# Tuning a nanobody against an Asp23/Gls24 family protein

The target is an Asp23/Gls24 family envelope stress response protein from Actinomadura, or possibly one domain of it: MTGPAHADEAERIAEAALACPDVPALTAGPHARIVTYRVGLPLPGVAVHPDRIEVGIVARRARPFAETAEDVRRRLRPLARDLPIDIMIGDVE

The starting binder is a 126-residue nanobody: QVQLQESGGGLVQAGGSLRLSCAASGRTFSIFIMGWYRQAPGKEREFVATITSDGITYYADSVKGRFTISRDNAKNTVYLQMNSLKPEDTAVYYCAAKERPPWDSGGTVLIVIDYWGQGTQVTVSS

This is the structural model for those sequences.
């Protein structure tokens, strides 16, 4: 059973980020802080805060990382309400 | 465990249309992204379109406005409607799906499994 209301939101955000062709995985980052807690296993790579949404991505070297991050931000905009979206590139393939 | 089967490829004149289909069989509740990639002879496989389980779509710039991806979640089937076809669309089109496995490999990375179909040839003559 899912926990707080943010768990469903975070899962939709994670799926949208993983739909980006140069994002093969999400990551909780080097300090394991970008996480949404839910009933069952934590969801790494998305954290919904009162004032922002953080997404940690693994990026392919297929194009400049700033382009990948902006593509992800654009894909997430409709899902993120009015909150800022912080994209962290936590690993590279 | 998941098997993907494409259909609908063929030969078509430039300006024409084709509709590709891809059905997923096996475990159906864990697939959250389906999509299409293509590979022309001598080139790397390239992204065409994806769709999430919630219906959010993505397209490569080269196909925007001409191709439409859609999904029937009840059948675990994804479709690619290809209109205004050009000779440069000639390629083998591969269906792809992403699954989140019920087993998890670790706590700091969201692991996904990629599945690929065998491909279907689309040939656009001028």
């Amino acid at each position: 059973m899912t926990g707080p209301a943010h768990a469903d939101e975070a899962e939709r955000i994670a799926e949208a980020a993983l739909a980006c062709p140069d994002v093969p995985a999400l990551t909780a980052g080097p300090h394991a802080r970008i996480v949404t807690y839910r009933v069952g296993l934590p969801l790494p790579g998305v954290a919904v805060h009162p004032d922002r949404i953080e997404v940690g991505i693994v990026a392919r070297r297929a194009r400049p990382f700033a382009e990948t991050a902006e593509d992800v931000r654009r894909r997430l905009r409709p899902l993120a309400r009015d909150l800022p979206i912080d994209i962290m590139i936590g690993d590279v393939e | 465990q998941v098997q993907l089967q494409e259909s609908g490829g063929g030969l078509v004149q430039a300006g024409g249309s084709l509709r590709l289909s891809c059905a997923a069989s096996g475990r159906t509740f864990s697939i959250f992204i389906m999509g299409w990639y293509r590979q022309a002879p001598g080139k790397e496989r390239e992204f065409v379109a994806t769709i999430t389980s919630d219906g959010i779509t993505y397209y490569a710039d080269s196909v925007k406005g001409r191709f439409t991806i859609s999904r029937d979640n009840a059948k675990n089937t994804v479709y690619l409607q290809m209109n205004s076809l050009k000779p440069e669309d000639t390629a083998v089109y591969y269906c792809a799906a992403k699954e989140r496995p019920p087993w998890d490999s670790g706590g700091t990375v969201l692991i996904v499994i990629d599945y690929w179909g065998q491909g279907t040839q689309v040939t656009v003559s001028s």

The site combines a helical face (target Glu15, Leu18, Ala19 and Arg75) with a strand around target Leu26. The nanobody's CDR1 and CDR2 loops meet the helices, while CDR3 covers target Leu18 and hydrogen-bonds to the strand's backbone.

All structures and binding outcomes here are computed rather than measured. Residues are numbered sequentially along each chain, not by an antibody scheme. Each round mutates the best binder so far, called the parent sequence.

## Round 1: Y58W

Binder Tyr58, in CDR2, rests against target Arg75. Of the parent sequence and the Y58W variant, neither is predicted to be the better binder. The larger ring also reaches target Arg74, but binder Asp104 loses its packing against target Leu41. Tyrosine stays.

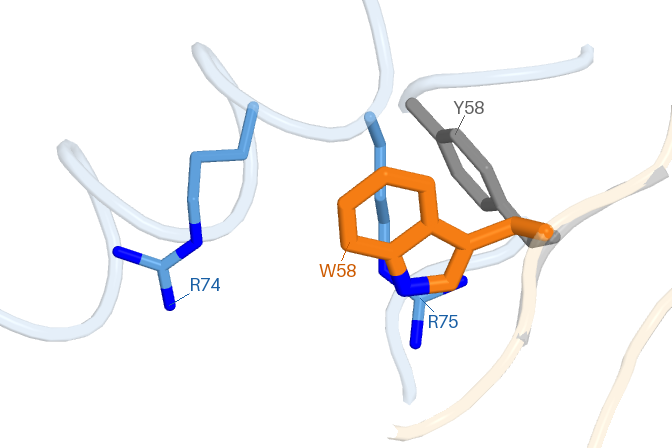
Y58W beside target Arg74 and Arg75 (blue), with the old side chain (gray) overlaid on the pose of the new one (orange). Only one of the repeated predictions is pictured each time, with dashes for its possible hydrogen bonds; a bond that most other predictions lack is treated as absent in the text.

## Round 2: T52R

Binder Thr52, in CDR2, grazes target Glu15. Taken on its own, T52R is predicted to disfavor binding. The variant cannot be placed reliably, so its contacts are unknown; arginine may simply be too long for this spot.

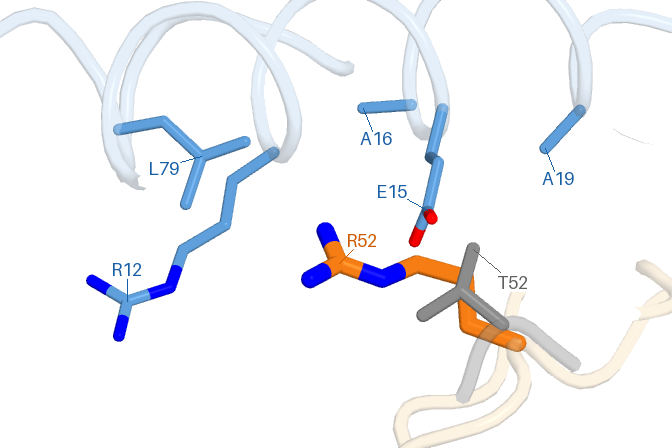
T52R with target Arg12, Glu15, Ala16, Ala19 and Leu79.

## Round 3: I111A

Binder Ile111, in CDR3, has no consistent contact with the target. With I111A, predicted binding rises relative to the parent sequence. Alanine only brushes target Pro24 and Ala25, and binder Leu110 loses its packing with target Pro44, so the contacts do not explain the gain. Perhaps a smaller side chain lets the loop settle more easily. I111A is carried forward.

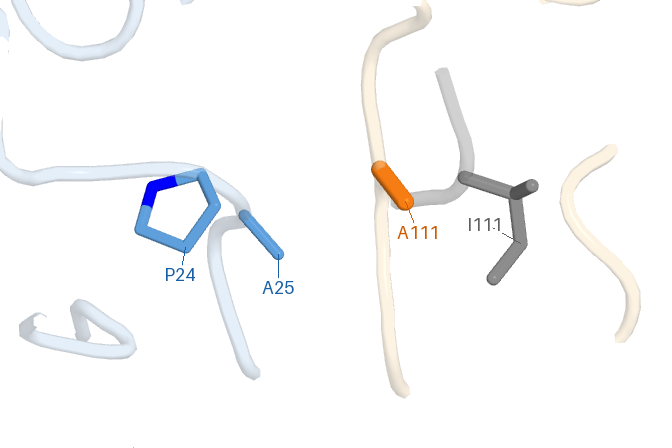
I111A with target Pro24 and Ala25.

## Round 4: G107T and T108I

In CDR3, Gly107 lightly touches target Pro44, and Thr108 shares a backbone hydrogen bond with target Ala28. The double mutation is predicted to lower affinity, and no dependable pose emerges. The added bulk could disturb the loop's approach, but neither mutation can be blamed separately.

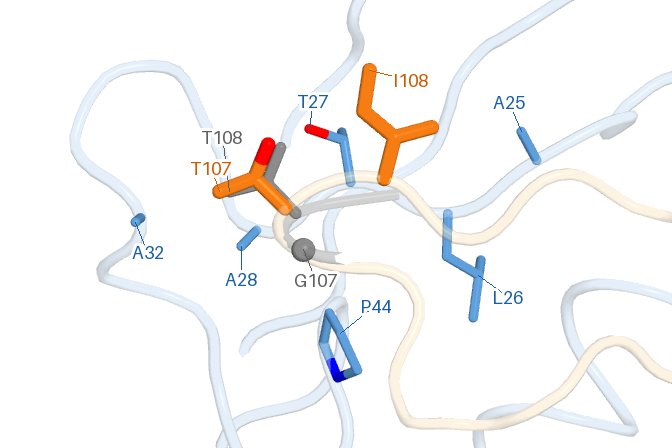
G107T and T108I near target Thr27, Ala28, Ala32 and Pro44.

## Round 5: D104P

Asp104, in CDR3, now only skims target Leu41. Against the parent sequence, D104P is predicted to leave binding about unchanged. Proline makes the same faint contact, suggesting that the charge contributes little here. The mutation is not kept.

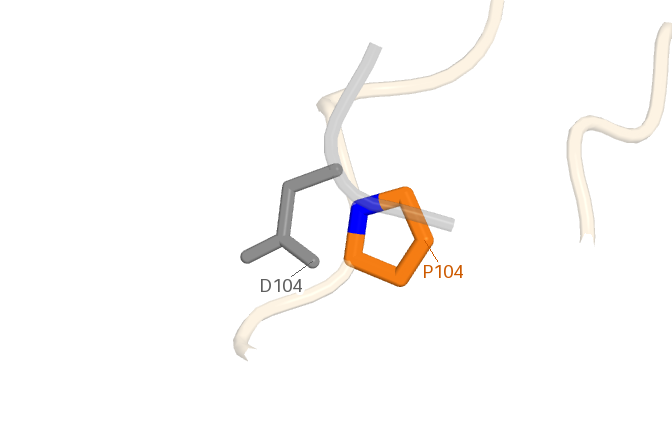
D104P, with the old binder overlaid on the new pose and no target residue near enough to draw.

## Round 6: F32N and V109Q

Phe32, in CDR1, lies against target Glu15 and Leu18, while Val109, in CDR3, brushes target Ala25, Leu26, Thr27 and Pro44. Of the parent sequence and this variant, the parent is predicted to bind far better. The variant has no trustworthy pose. Losing aromatic cover over target Leu18 is a plausible cause, though the glutamine could also contribute.

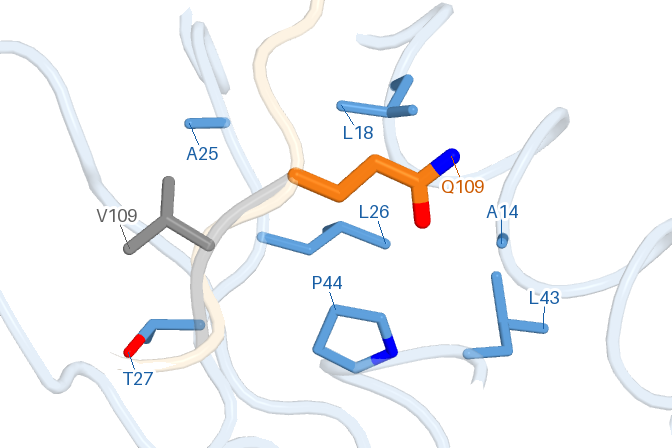
V109Q near target Ala25, Leu26, Thr27 and Pro44.

## Round 7: T108S and L110G

Binder Thr108 and Leu110 form backbone hydrogen bonds with target Ala28 and Leu26, respectively, and Leu110 nestles against target Leu18 and Leu26. Taken together, these CDR3 mutations are predicted to disfavor binding strongly. The bound arrangement becomes uncertain. Glycine removes a hydrophobic side chain and loosens the backbone, which may explain the loss, although its effect is not isolated.

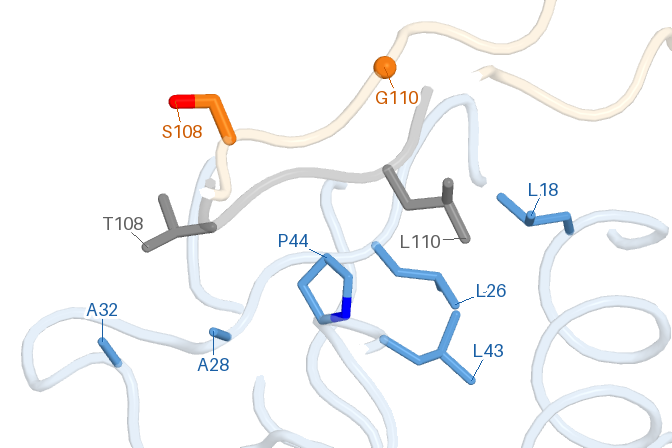
L110G and T108S overlaid on the earlier pose, near target Leu18, Leu26 and Ala28.

## Round 8: I56L

Ile56, in CDR2, makes no stable target contact. With I56L, computed binding goes up from that of the parent sequence. Leucine reaches target Leu79, binder Thr52 and Ser53 engage target Glu15 through packing and a hydrogen bond, and binder Leu110 regains target Pro44. Moving the side chain's branch point outward may seat the whole loop better. I56L joins I111A in the parent sequence.

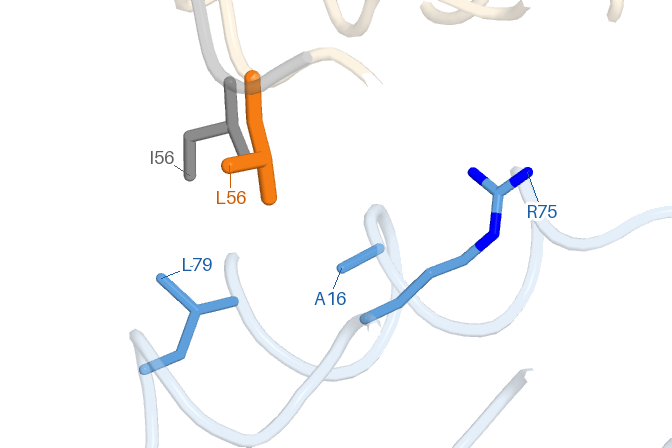
I56L with target Ala16, Arg75 and Leu79.

## Round 9: F32V

Binder Phe32 still contacts target Glu15 and Leu18. The F32V variant is modelled as affinity-lowering. Valine retains only the Glu15 contact, while binder Lys98 and Val112 lose their packing against target Leu18 and Pro24, respectively. In this parent, the large ring may help support CDR3.

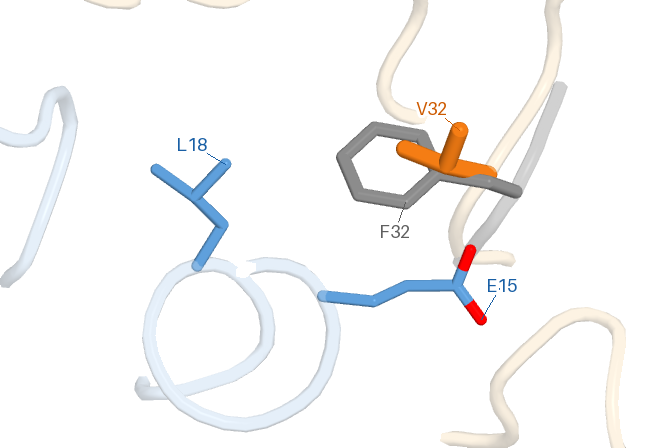
F32V with target Glu15 and Leu18.

## Round 10: I33K

Ile33, in CDR1, sits against target Glu15, Leu18 and Ala19. Compared with the parent sequence, I33K is predicted to make a far poorer binder. No convincing pose is found. Burying a charge against leucine and alanine probably costs more than the nearby glutamate could repay.

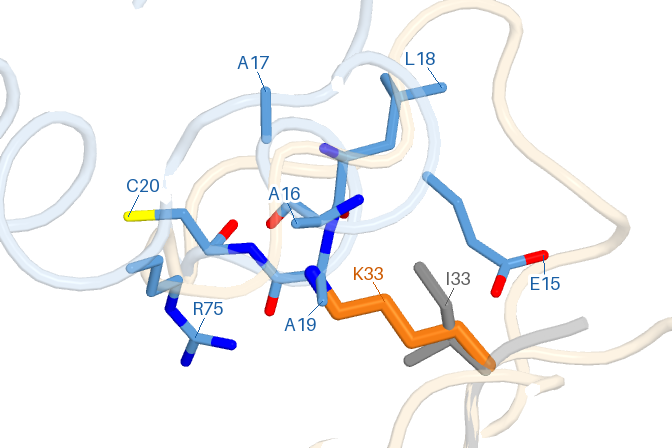
I33K overlaid on the earlier pose, near target Glu15, Leu18 and Ala19.

## Round 11: Y58W

In the current parent sequence, Tyr58 hydrogen-bonds to target Asp71 and Arg74 and leans on target Arg74 and Arg75. Between this parent and Y58W, the prediction favors neither. Tryptophan gives up the hydrogen bonds and lies against target Ala16, Ala19 and Arg75, apparently an even trade. Tyrosine stays.

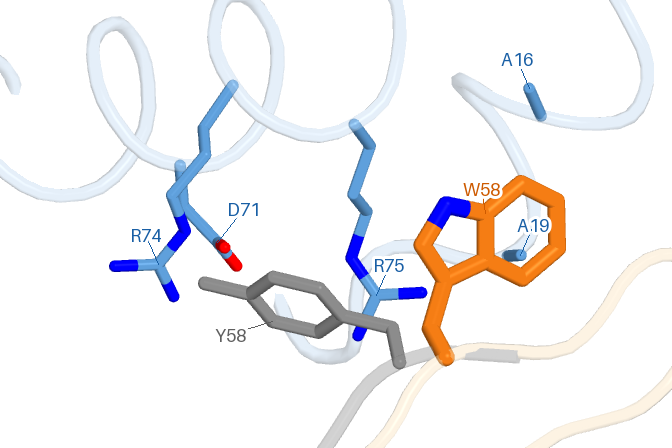
Y58W with target Ala16, Ala19, Asp71, Arg74 and Arg75.

## Round 12: V109Y

Binder Val109 makes glancing contacts with target Ala25, Leu26, Thr27 and Pro44. On its own, V109Y appears binding-neutral in the prediction. Tyrosine meets target Thr27 and Val58 and hydrogen-bonds to target Asp91, showing that new contacts need not improve a design. Valine stays.

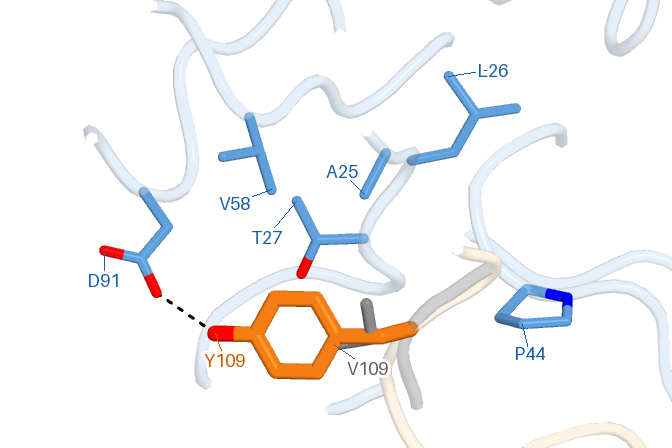
V109Y near target Thr27, Pro44, Val58 and Asp91.

## Round 13: Y58M and G107S

Binder Tyr58 engages target Asp71, Arg74 and Arg75, while binder Gly107 grazes target Pro44. With both mutations, predicted binding rises far above that of the parent sequence.

Met58 fits against target Ala16, Ala19, Cys20 and Arg75, whereas Ser107 still only grazes the proline. Binder Thr50 shifts its hydrogen bond from target Arg75 to the backbone of target Ala19, and the backbone of binder Tyr59 bonds to that arginine. Binder Trp103 gains target Glu11, while binder Phe32 loses its packing against target Glu15 and Leu18.

Flexible methionine may fit between the helices better than either rigid aromatic ring, but the serine's share is unknown. Both mutations are carried forward.

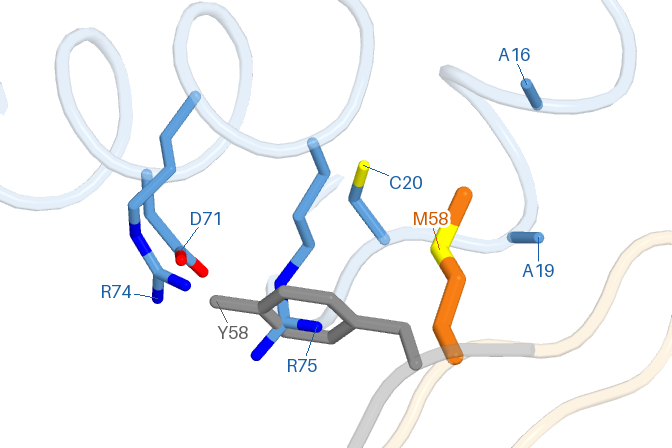
Y58M with target Ala16, Ala19, Cys20, Asp71, Arg74 and Arg75.

## Round 14: K98E and S105G

In CDR3, Lys98 hydrogen-bonds to the backbone of target Leu18, and Ser105 skims target Leu41. This variant is modelled as strongly affinity-lowering and has no reliable pose. Glutamate cannot replace lysine as a donor to a backbone carbonyl, and glycine may loosen the loop; either could matter.

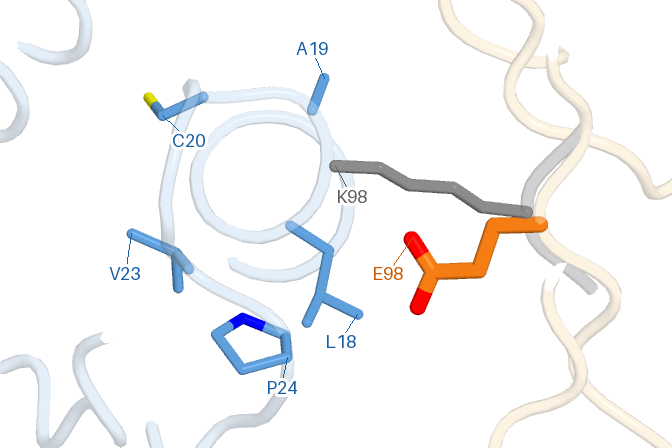
K98E overlaid on the earlier pose, near target Leu18, Ala19, Val23 and Pro24.

## Round 15: T52A and D114Y

Binder Thr52 presses against target Glu15, and Asp114, in CDR3, just reaches target Arg60. Against the parent sequence, the pair is predicted to give a far poorer binder.

Ala52 only brushes target Ala19 and Arg75, while Tyr114 meets target Pro24. Binder Leu56 and Met58 gain contacts, but Ile33 loses its packing with target Glu15. Hydrogen bonds from binder Thr50 to target Ala19 and from the binder's Ser53 backbone to target Glu15 also disappear. This suggests that CDR2 is unseated, though either mutation could be responsible.

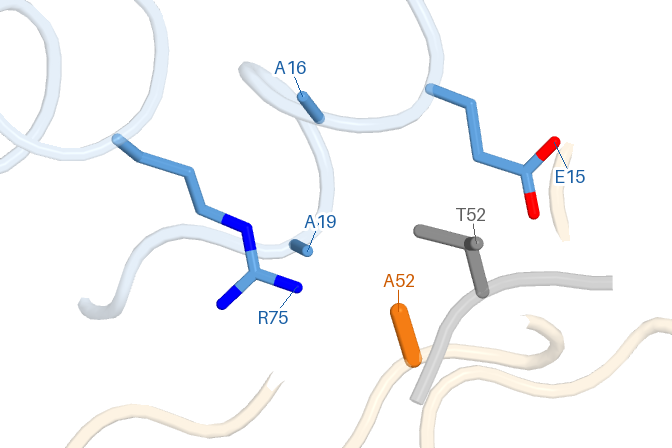
T52A with target Glu15, Ala16, Ala19 and Arg75.

## Round 16: S53D and L110H

Ser53, in CDR2, hydrogen-bonds to target Glu15 through both side chain and backbone. Binder Leu110 contacts target Leu18 and Leu26 and pairs with the latter's backbone. Of the two designs, the parent sequence is by far the better predicted binder. The variant's placement is unresolved. Aspartate could repel the glutamate, and polar histidine may suit the leucine patch poorly, but these effects cannot be separated.

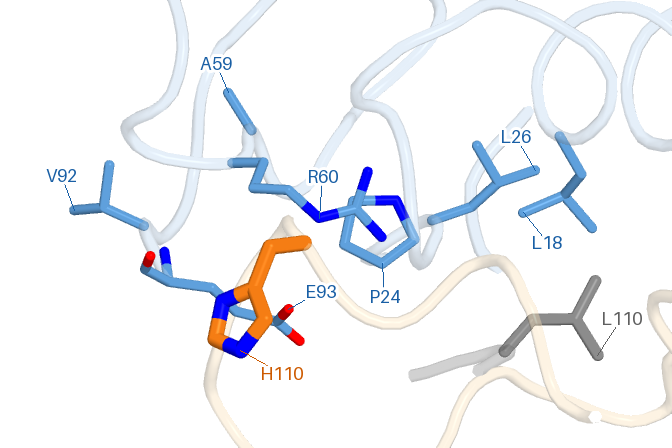
L110H overlaid on the earlier pose, near target Leu18, Pro24, Leu26 and Arg60.

## What this target wants

The best design comes from round 13 and carries I56L, Y58M, G107S and I111A. It is predicted to bind far better than the starting nanobody, with a confidently modelled interface.

Final sequence: QVQLQESGGGLVQAGGSLRLSCAASGRTFSIFIMGWYRQAPGKEREFVATITSDGLTMYADSVKGRFTISRDNAKNTVYLQMNSLKPEDTAVYYCAAKERPPWDSGSTVLAVIDYWGQGTQVTVSS

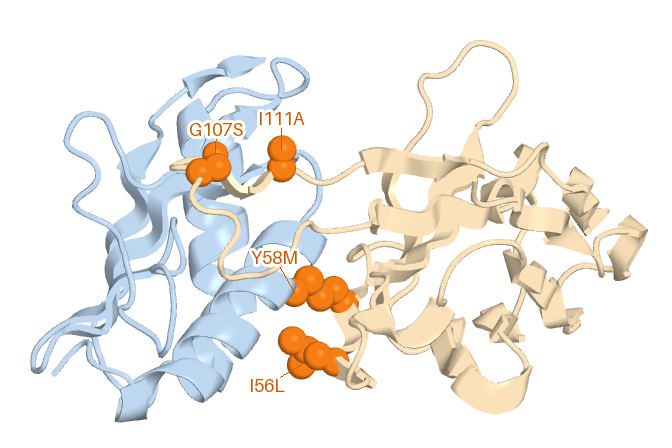
The final complex, with the target pale blue, the binder pale orange and the side chains that differ from the start as orange spheres.

On the helical face, the predictions favor aliphatic or flexible hydrophobic side chains. Binder Ile33, Leu56 and Met58 cover the patch around target Ala16 and Ala19. Aromatic residues flank it, with binder Phe47 on target Pro21 and Trp103 against target Glu11, Ala14, Glu15 and Leu43.

They also favor small hydroxyl-bearing residues at binder positions 50, 52 and 53, facing target Glu15 and Ala19. Binder Lys98 supplies a donor for the backbone of target Leu18, and Asp61 forms a salt bridge with target Arg74.

Along the strand, the favored design pairs the backbones of binder Thr108, Leu110 and Val112 with target Ala28, Leu26 and Pro24. It keeps hydrophobic side chains at binder positions 110 and 112 over target Leu18, with a small residue between them.

The predictions argue against long, positively charged residues at binder positions 33 and 52. Less certainly, because the mutations come in pairs, they argue against acids at 53 and 98 and against replacing Leu110 with glycine or histidine. Shrinking binder Phe32 is disfavored in earlier parents, although its packing is absent from the final interface.